# A nanobody against a DUF1257 domain-containing protein

The starting design was a 116-residue nanobody (VHH) seated against a helix of its target, a DUF1257 domain-containing protein from Thermodesulfobacteriota. All structures and binding effects described here were predicted by computation, and none was measured in a laboratory.

Target sequence: MSHVSHIQLKIYDLSAIKRACSRMGFRFMENQKTYIWYGKLVEPEKYPLPPGITEEELGHCDHAIQIPNARYEIGIIKRNGSYMLLCDFWDSKLKRAIGENGGLLKQAYGVEVIKEAVRKKRYSYNEKQVNSGIELTITL

Starting binder: QLQLVESGGGLVQAGGSMRLSCAASGTIDGYIMGWHRQAPGKQRELVAKIFNGATYYDDSVKGRFTISRDNTKNTVYLQMNSLKVEDTAVYYCAADLVPDRSLTYWGQGTQVTVSS

Folding the sequences together gives this model.
Amino acid sequence: MSHVSHIQLKIYDLSAIKRACSRMGFRFMENQKTYIWYGKLVEPEKYPLPPGITEEELGHCDHAIQIPNARYEIGIIKRNGSYMLLCDFWDSKLKRAIGENGGLLKQAYGVEVIKEAVRKKRYSYNEKQVNSGIELTITL
Amino acid sequence: QLQLVESGGGLVQAGGSMRLSCAASGTIDGYIMGWHRQAPGKQRELVAKIFNGATYYDDSVKGRFTISRDNTKNTVYLQMNSLKVEDTAVYYCAADLVPDRSLTYWGQGTQVTVSS
């Protein structure tokens, strides 16, 4: 049954989700204010709205993710200093691409967050004496 | 303020196994959890990290060490198998807050000694 669900993932770092999209072959659509979904509530008494989302808010977002060959898109919605993700899992190609409950996308985001944290830890500052001065070199 | 307490260290023979635990004083959701180690006379080095189902391992420990977490217990584990003498170090639990990765909480450390 078609219904919009939220993916159990808070996004704190848009640059990390952009890199996750790139790695998965998805397109991050910055400032796209709508996302494609079925467009109608089906059995709304059985399938409740996502937490904190009204019916009028469905299909509206701050950014979107487009998945090749998928009909529906993922909405990225700003909430309380982070972003939440909404999509309609009725699209089987979308579901396959991001996994059940969005698990593959969650993992890809986590990888990009960890990669940046590891890169930051490996930064070193090298003080280098050249002729009459001190030169600071950042090594990655 | 997140407080971290490591446990499970001690003496083990080379080839043996050991599991370290890191208990946090509050939720670890939203943190990159990790293990670092510092051998005598060496700089502290990253061993492993975990966040949102993603893991990272230093090449020296891949295939031998496994990081895991239990969010209901706010605890992170490091399973260390096939231990080598060069794994001897003080092991530190660390938590990095994702939005501001300059803010790191450290545990007090637990000694791991691998004898030949």

Numbering runs sequentially along each chain and follows no antibody scheme. From the binder's CDR2, F51 lay across target residues Y109, G110, V113 and I114, and A54 sat against G110 and V111. Binder K49 and Y56 both met I114 and V118, with Y56 also hydrogen-bonding to target R122. Binder I32 and L46 touched the helix at V113 and V118 respectively, while V98 and P99 of CDR3 rested on the target's loop residue Y12.

Each variant was built from, and compared with, the best design so far, called the incumbent.

## CDR2 along the target helix

The binder was first changed by N52F and A54W, and the predicted result was a large impairment of binding. Binder N52 had only grazed the target, around L9, K106 and Q107, while A54 had fitted against G110 and V111. The variant could not be placed reliably. Two aromatic rings may have crowded this close approach to the helix, though neither mutation was tested alone.

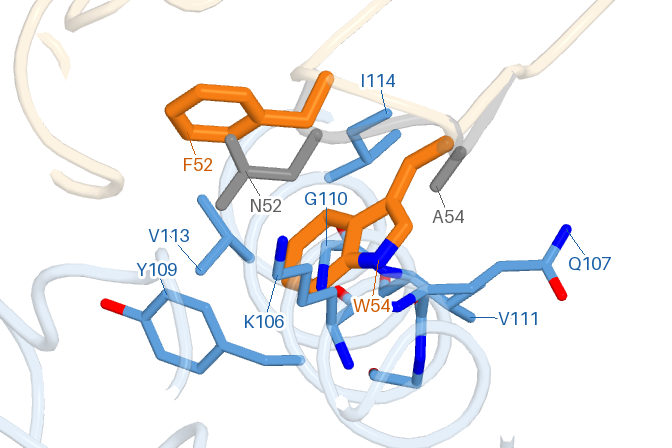
Binder A54W and N52F laid onto the earlier pose, with old side chains in gray, new ones in orange and target residues, including Q107, G110 and V111, in blue. Throughout, dashed lines are the polar contacts of just the one model drawn; only those that persist from model to model count as bonds in the text.

Against the incumbent, the variant with Y56L and R101L was predicted to be a much stronger binder. Leucine 56 gave up the tyrosine's contacts with target V118 and R122, kept I114, and reached L136 and I138 on a target strand. In CDR3, R101 had merely brushed target K120, whereas L101 settled on E116 and A117. Nonpolar packing between helix and strand plausibly helped, as might removing a positive charge near K120. Both mutations were carried forward.

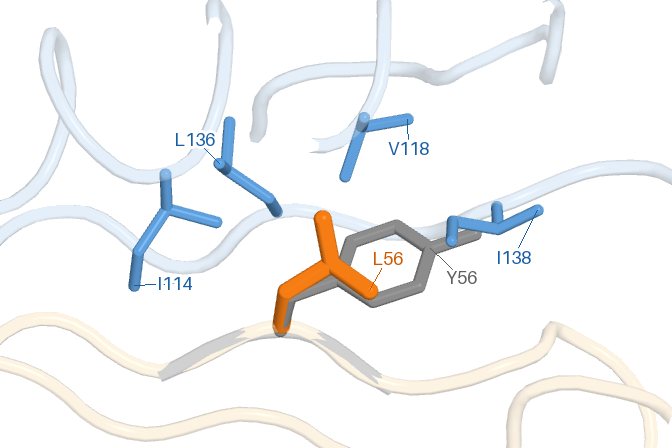
Binder Y56L with target I114, V118, L136 and I138, the old binder laid onto the new pose.

When the binder took on G53Q, its modelled engagement with the target was severely impaired. Binder G53 had made a backbone hydrogen bond to target Q107. Glutamine lost that bond and only skimmed G103 and Q107, and a new backbone hydrogen bond from binder D100 to target K120 did not compensate. Glycine's small size or backbone freedom probably suited this spot.

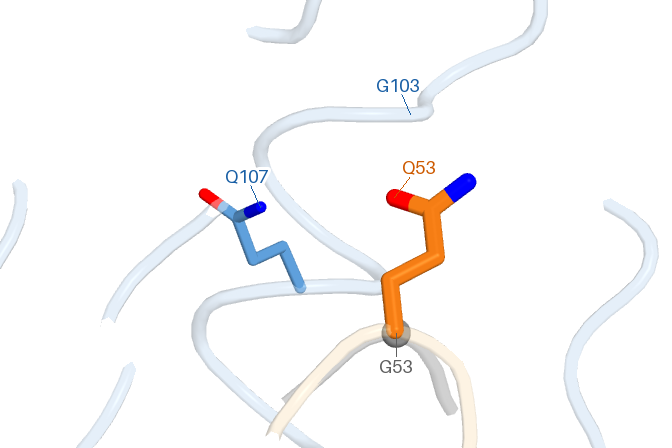
Binder G53Q beside target G103 and Q107.

The pair A54E and P99V amounted to a large downgrade in predicted binding. The incumbent had rested A54 on target G110 and V111, and P99 on Y12, but no dependable pose emerged for the variant. Pressing a carboxylate against a nonpolar patch could have been costly, although the loss of proline's rigidity in CDR3 may also have mattered.

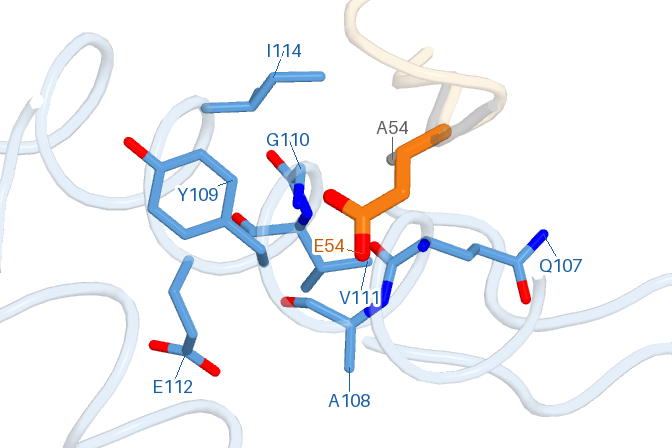
Binder A54E laid onto the earlier pose, near target G110, V111 and E112.

## The helix, the strand and the Y12 loop

With G30D and K49F, the binder was expected to bind more tightly. In CDR1, G30 had made no lasting contact, whereas D30 formed a salt bridge with target K10 and both packed against and hydrogen-bonded to Y12. Binder K49 had only lightly touched I114 and V118 in the incumbent, while F49 packed against both and against K121. Binder V98 lost its contact with Y12. Either the charge pair or the ring on the nonpolar helix face could explain the gain, and both mutations entered the incumbent.

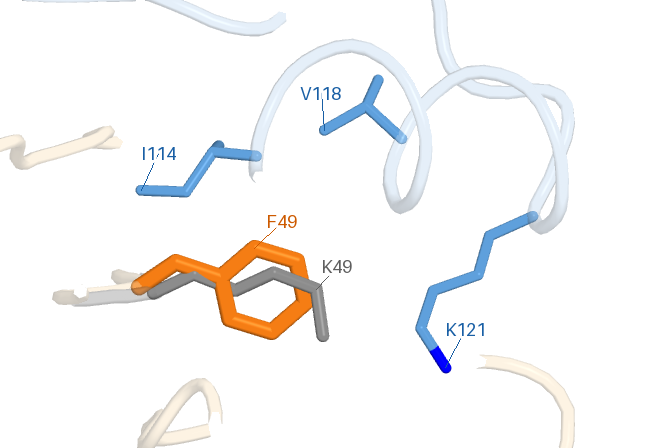
Binder K49F with target I114, V118 and K121.

The binder was next altered by L56I and Y57F, with no net effect on computed binding. Isoleucine kept the leucine's contacts with target I114, L136 and I138 and added T137. Binder F57 lost the tyrosine's packing on E135 but preserved the backbone hydrogen bonds with L136 and I138, and binder L46 gained a backbone hydrogen bond to Y123. These conservative mutations seemed to leave the essentials intact, and the incumbent stayed.

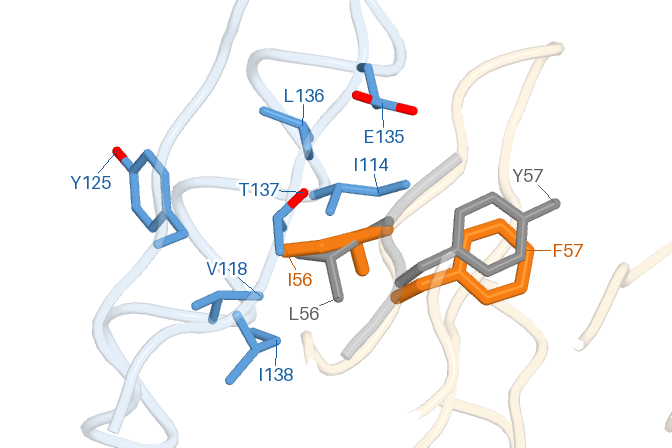
Binder L56I and Y57F with target I114, V118 and the strand from E135 to I138.

Compared with the incumbent, the P99K variant was modelled as the stronger binder. Proline and lysine both packed against target Y12, so the contacts did not explain the difference. Freeing the CDR3 backbone from proline's ring was one possibility, but it remained a guess. The mutation was carried forward.

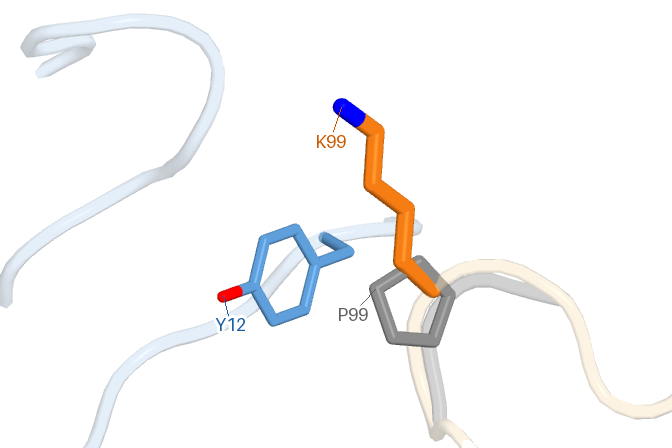
Binder P99K beside target Y12.

## The CDR2 contact surface

When F49L and L56F were introduced, predicted engagement was preserved. Binder L49 kept target I114 but lost V118 and K121, while F56 exchanged L136 and I138 for V118 and still touched I114. Binder I32 and L46 also lost packing. In return, binder Q43 and T104 hydrogen-bonded to target Q129 and K121 respectively, and V98 regained Y12. Gains and losses apparently balanced, and neither mutation was kept.

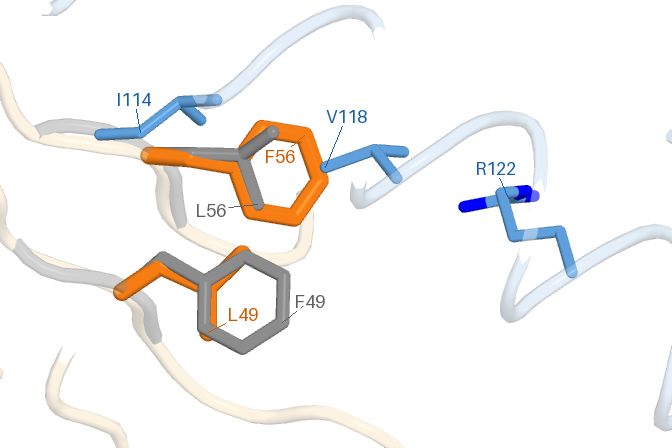
Binder L56F and F49L with target I114, V118 and R122, the old binder laid onto the new pose.

G53L counted as a downgrade to modelled binding. Leucine retained the backbone hydrogen bond to target Q107 and added packing on G103 and Q107. Elsewhere, binder V98 touched Y12 again, but binder D59 lost its backbone pairing with target I138. Since glutamine had also fared poorly here, a bulky side chain at 53 may have disturbed the binder's seating whether or not the local bond survived.

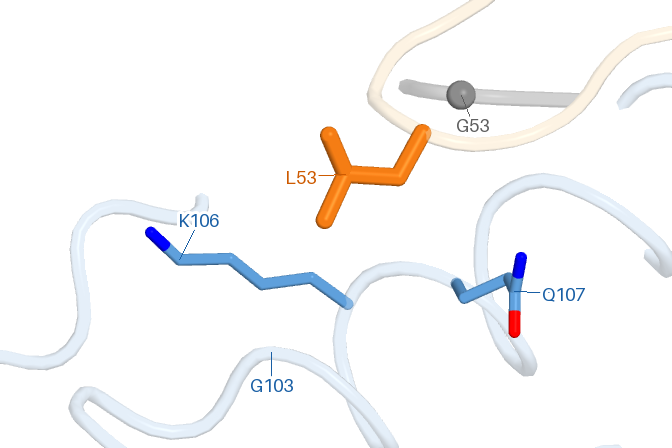
Binder G53L with target G103, K106 and Q107.

With F51G, the binder was expected to bind far less tightly. The ring had covered target Y109, G110, V113 and I114, and glycine was left with only a faint touch on I114. Although V98 regained Y12, backbone hydrogen bonds from binder G53, Y57 and D59 to target Q107, L136 and I138, respectively, disappeared. A helix glycine such as G110 leaves room for a flat ring, and filling that space probably steadied the surrounding interface.

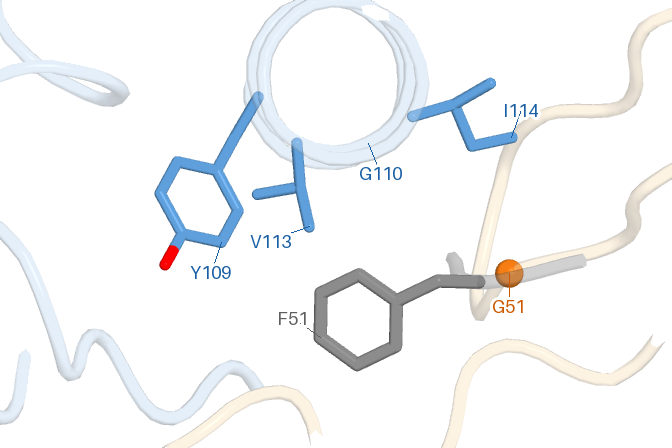
Binder F51G with target Y109, G110, V113 and I114.

## CDR3 and the helix–strand surface

The binder was changed by V98T, and what followed in the prediction was a severe impairment. Binder V98 had packed against target V113, whereas threonine held no stable contact. Binder I32 came away from V113 and I114, and L46 from Y123, although K99 and L101 picked up V113 and K121 respectively. Threonine is close to valine in shape, so its polar hydroxyl was the likely problem in this nonpolar setting.

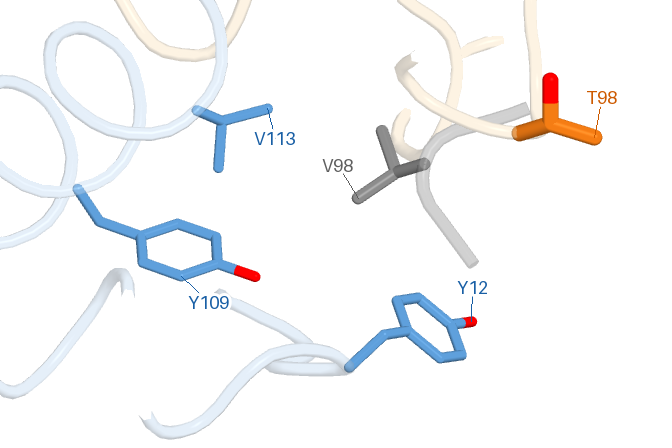
Binder V98T with target Y12, Y109 and V113.

Set against the incumbent, the L56E variant was predicted to be the weaker binder. Leucine had bridged target I114, L136 and I138, but glutamate kept only I114, and the pose shifted. Binder Y57 lost its backbone bond with L136, F49 left K121, and L46 moved from Y123 to V118. New contacts from binder H36 to K121 and V98 to Y12 did not make up for this. The hydrophobic site probably had little to offer a charged group.

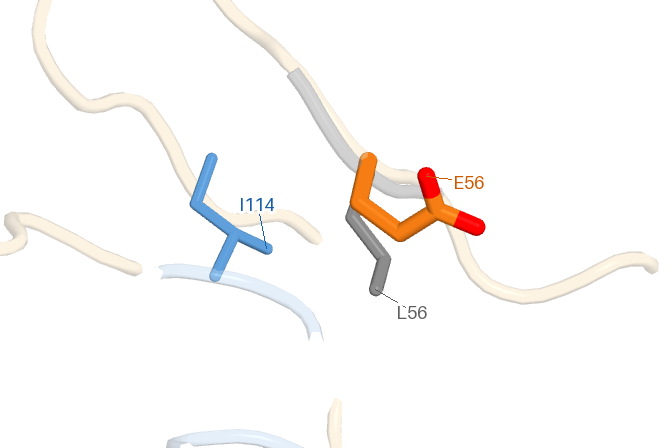
Binder L56E beside target I114, the old binder laid onto the new pose.

Once the binder took on K99Y, its computed engagement was impaired. Tyrosine packed against target Y12 as lysine had, and binder V98 gained a contact with Y12 too. Again the contacts did not account for the result. Proline, lysine and tyrosine had all touched the same residue, so that touch alone said little about their ranking.

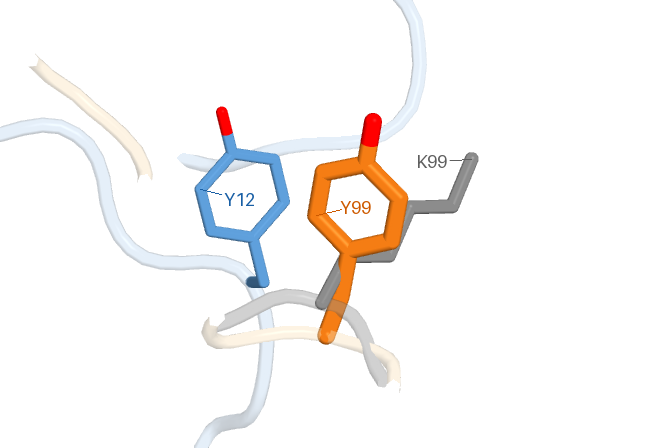
Binder K99Y beside target Y12.

Together, Y57V and V98Y were a steep downgrade to expected binding. Binder Y98 kept target V113, added packing on Y12 and Y109, and hydrogen-bonded to Y109. However, V57 lost the backbone pairing with L136 and I138 that both tyrosine and phenylalanine had maintained. Binder D30 also lost its hydrogen bond to Y12, I32 its contact with I114, and L46 its contact with Y123. The larger residue at 98 may have displaced the binder, or valine may have loosened the strand pairing, but the two effects could not be separated.

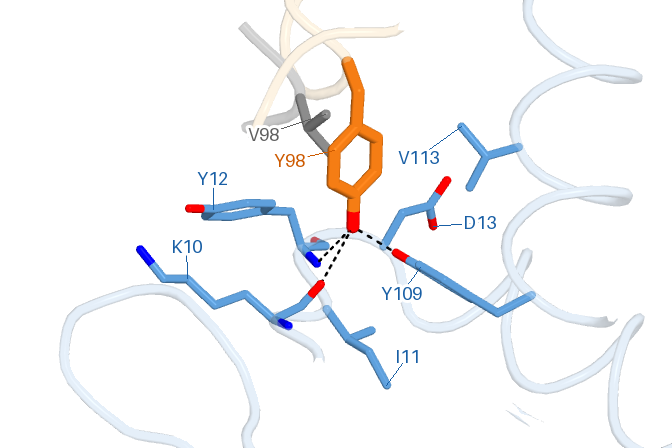
Binder V98Y with target residues including K10, Y12, Y109 and V113.

## CDR1 and the CDR2 tip

With D30F and N52S, the binder was predicted to bind less tightly. Binder F30 packed against target K10 and Y12 but could not supply the aspartate's salt bridge or hydrogen bond. Where N52 had made only glancing contacts, S52 hydrogen-bonded to the backbone of target K106 and paired its own backbone with that of Q107. The polar losses at 30 plausibly outweighed these additions, though neither mutation was isolated.

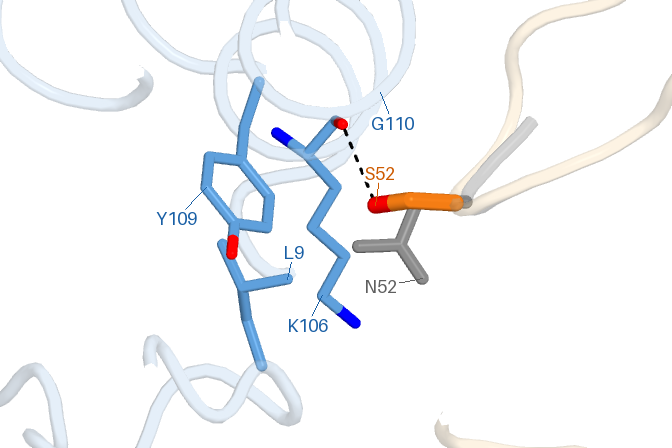
Binder N52S with target L9, K106, Y109 and G110.

## The whole interface

The best design overall was the incumbent established by P99K, which also carried G30D, K49F, Y56L and R101L. Its interface was modelled with confidence, and its predicted binding was far better than that of the starting design.

Final binder: QLQLVESGGGLVQAGGSMRLSCAASGTIDDYIMGWHRQAPGKQRELVAFIFNGATLYDDSVKGRFTISRDNTKNTVYLQMNSLKVEDTAVYYCAADLVKDLSLTYWGQGTQVTVSS

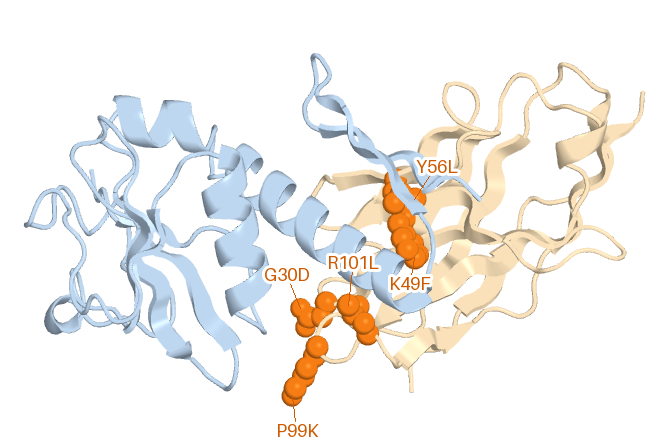
The final complex, with the target in pale blue, the binder in pale orange and side chains that differ from the start as orange spheres.

The predictions favored nonpolar cover for the target helix from Y109 to V118. Single mutations supported an aromatic ring at binder position 51, valine at 98 and a hydrophobic residue at 56, where isoleucine and phenylalanine were also tolerated in paired changes. F49 and L101 extended this cover, though each arrived with another mutation.

Around that core, the models favored backbone pairing of binder Y57 and D59 with the target strand at L136 and I138, lysine at 99, and probably an acidic residue at 30 facing target K10 and Y12. Binder K62 and D96 added salt bridges to target E135 and K121 respectively, but were never varied.

Where CDR2 approached target Q107 to V111, the predictions preferred glycine at 53 and, less certainly, a small residue at 54. They argued against bulk at that tip, against removing the ring at 51, and against a negative charge at 56 or a polar replacement for valine at 98.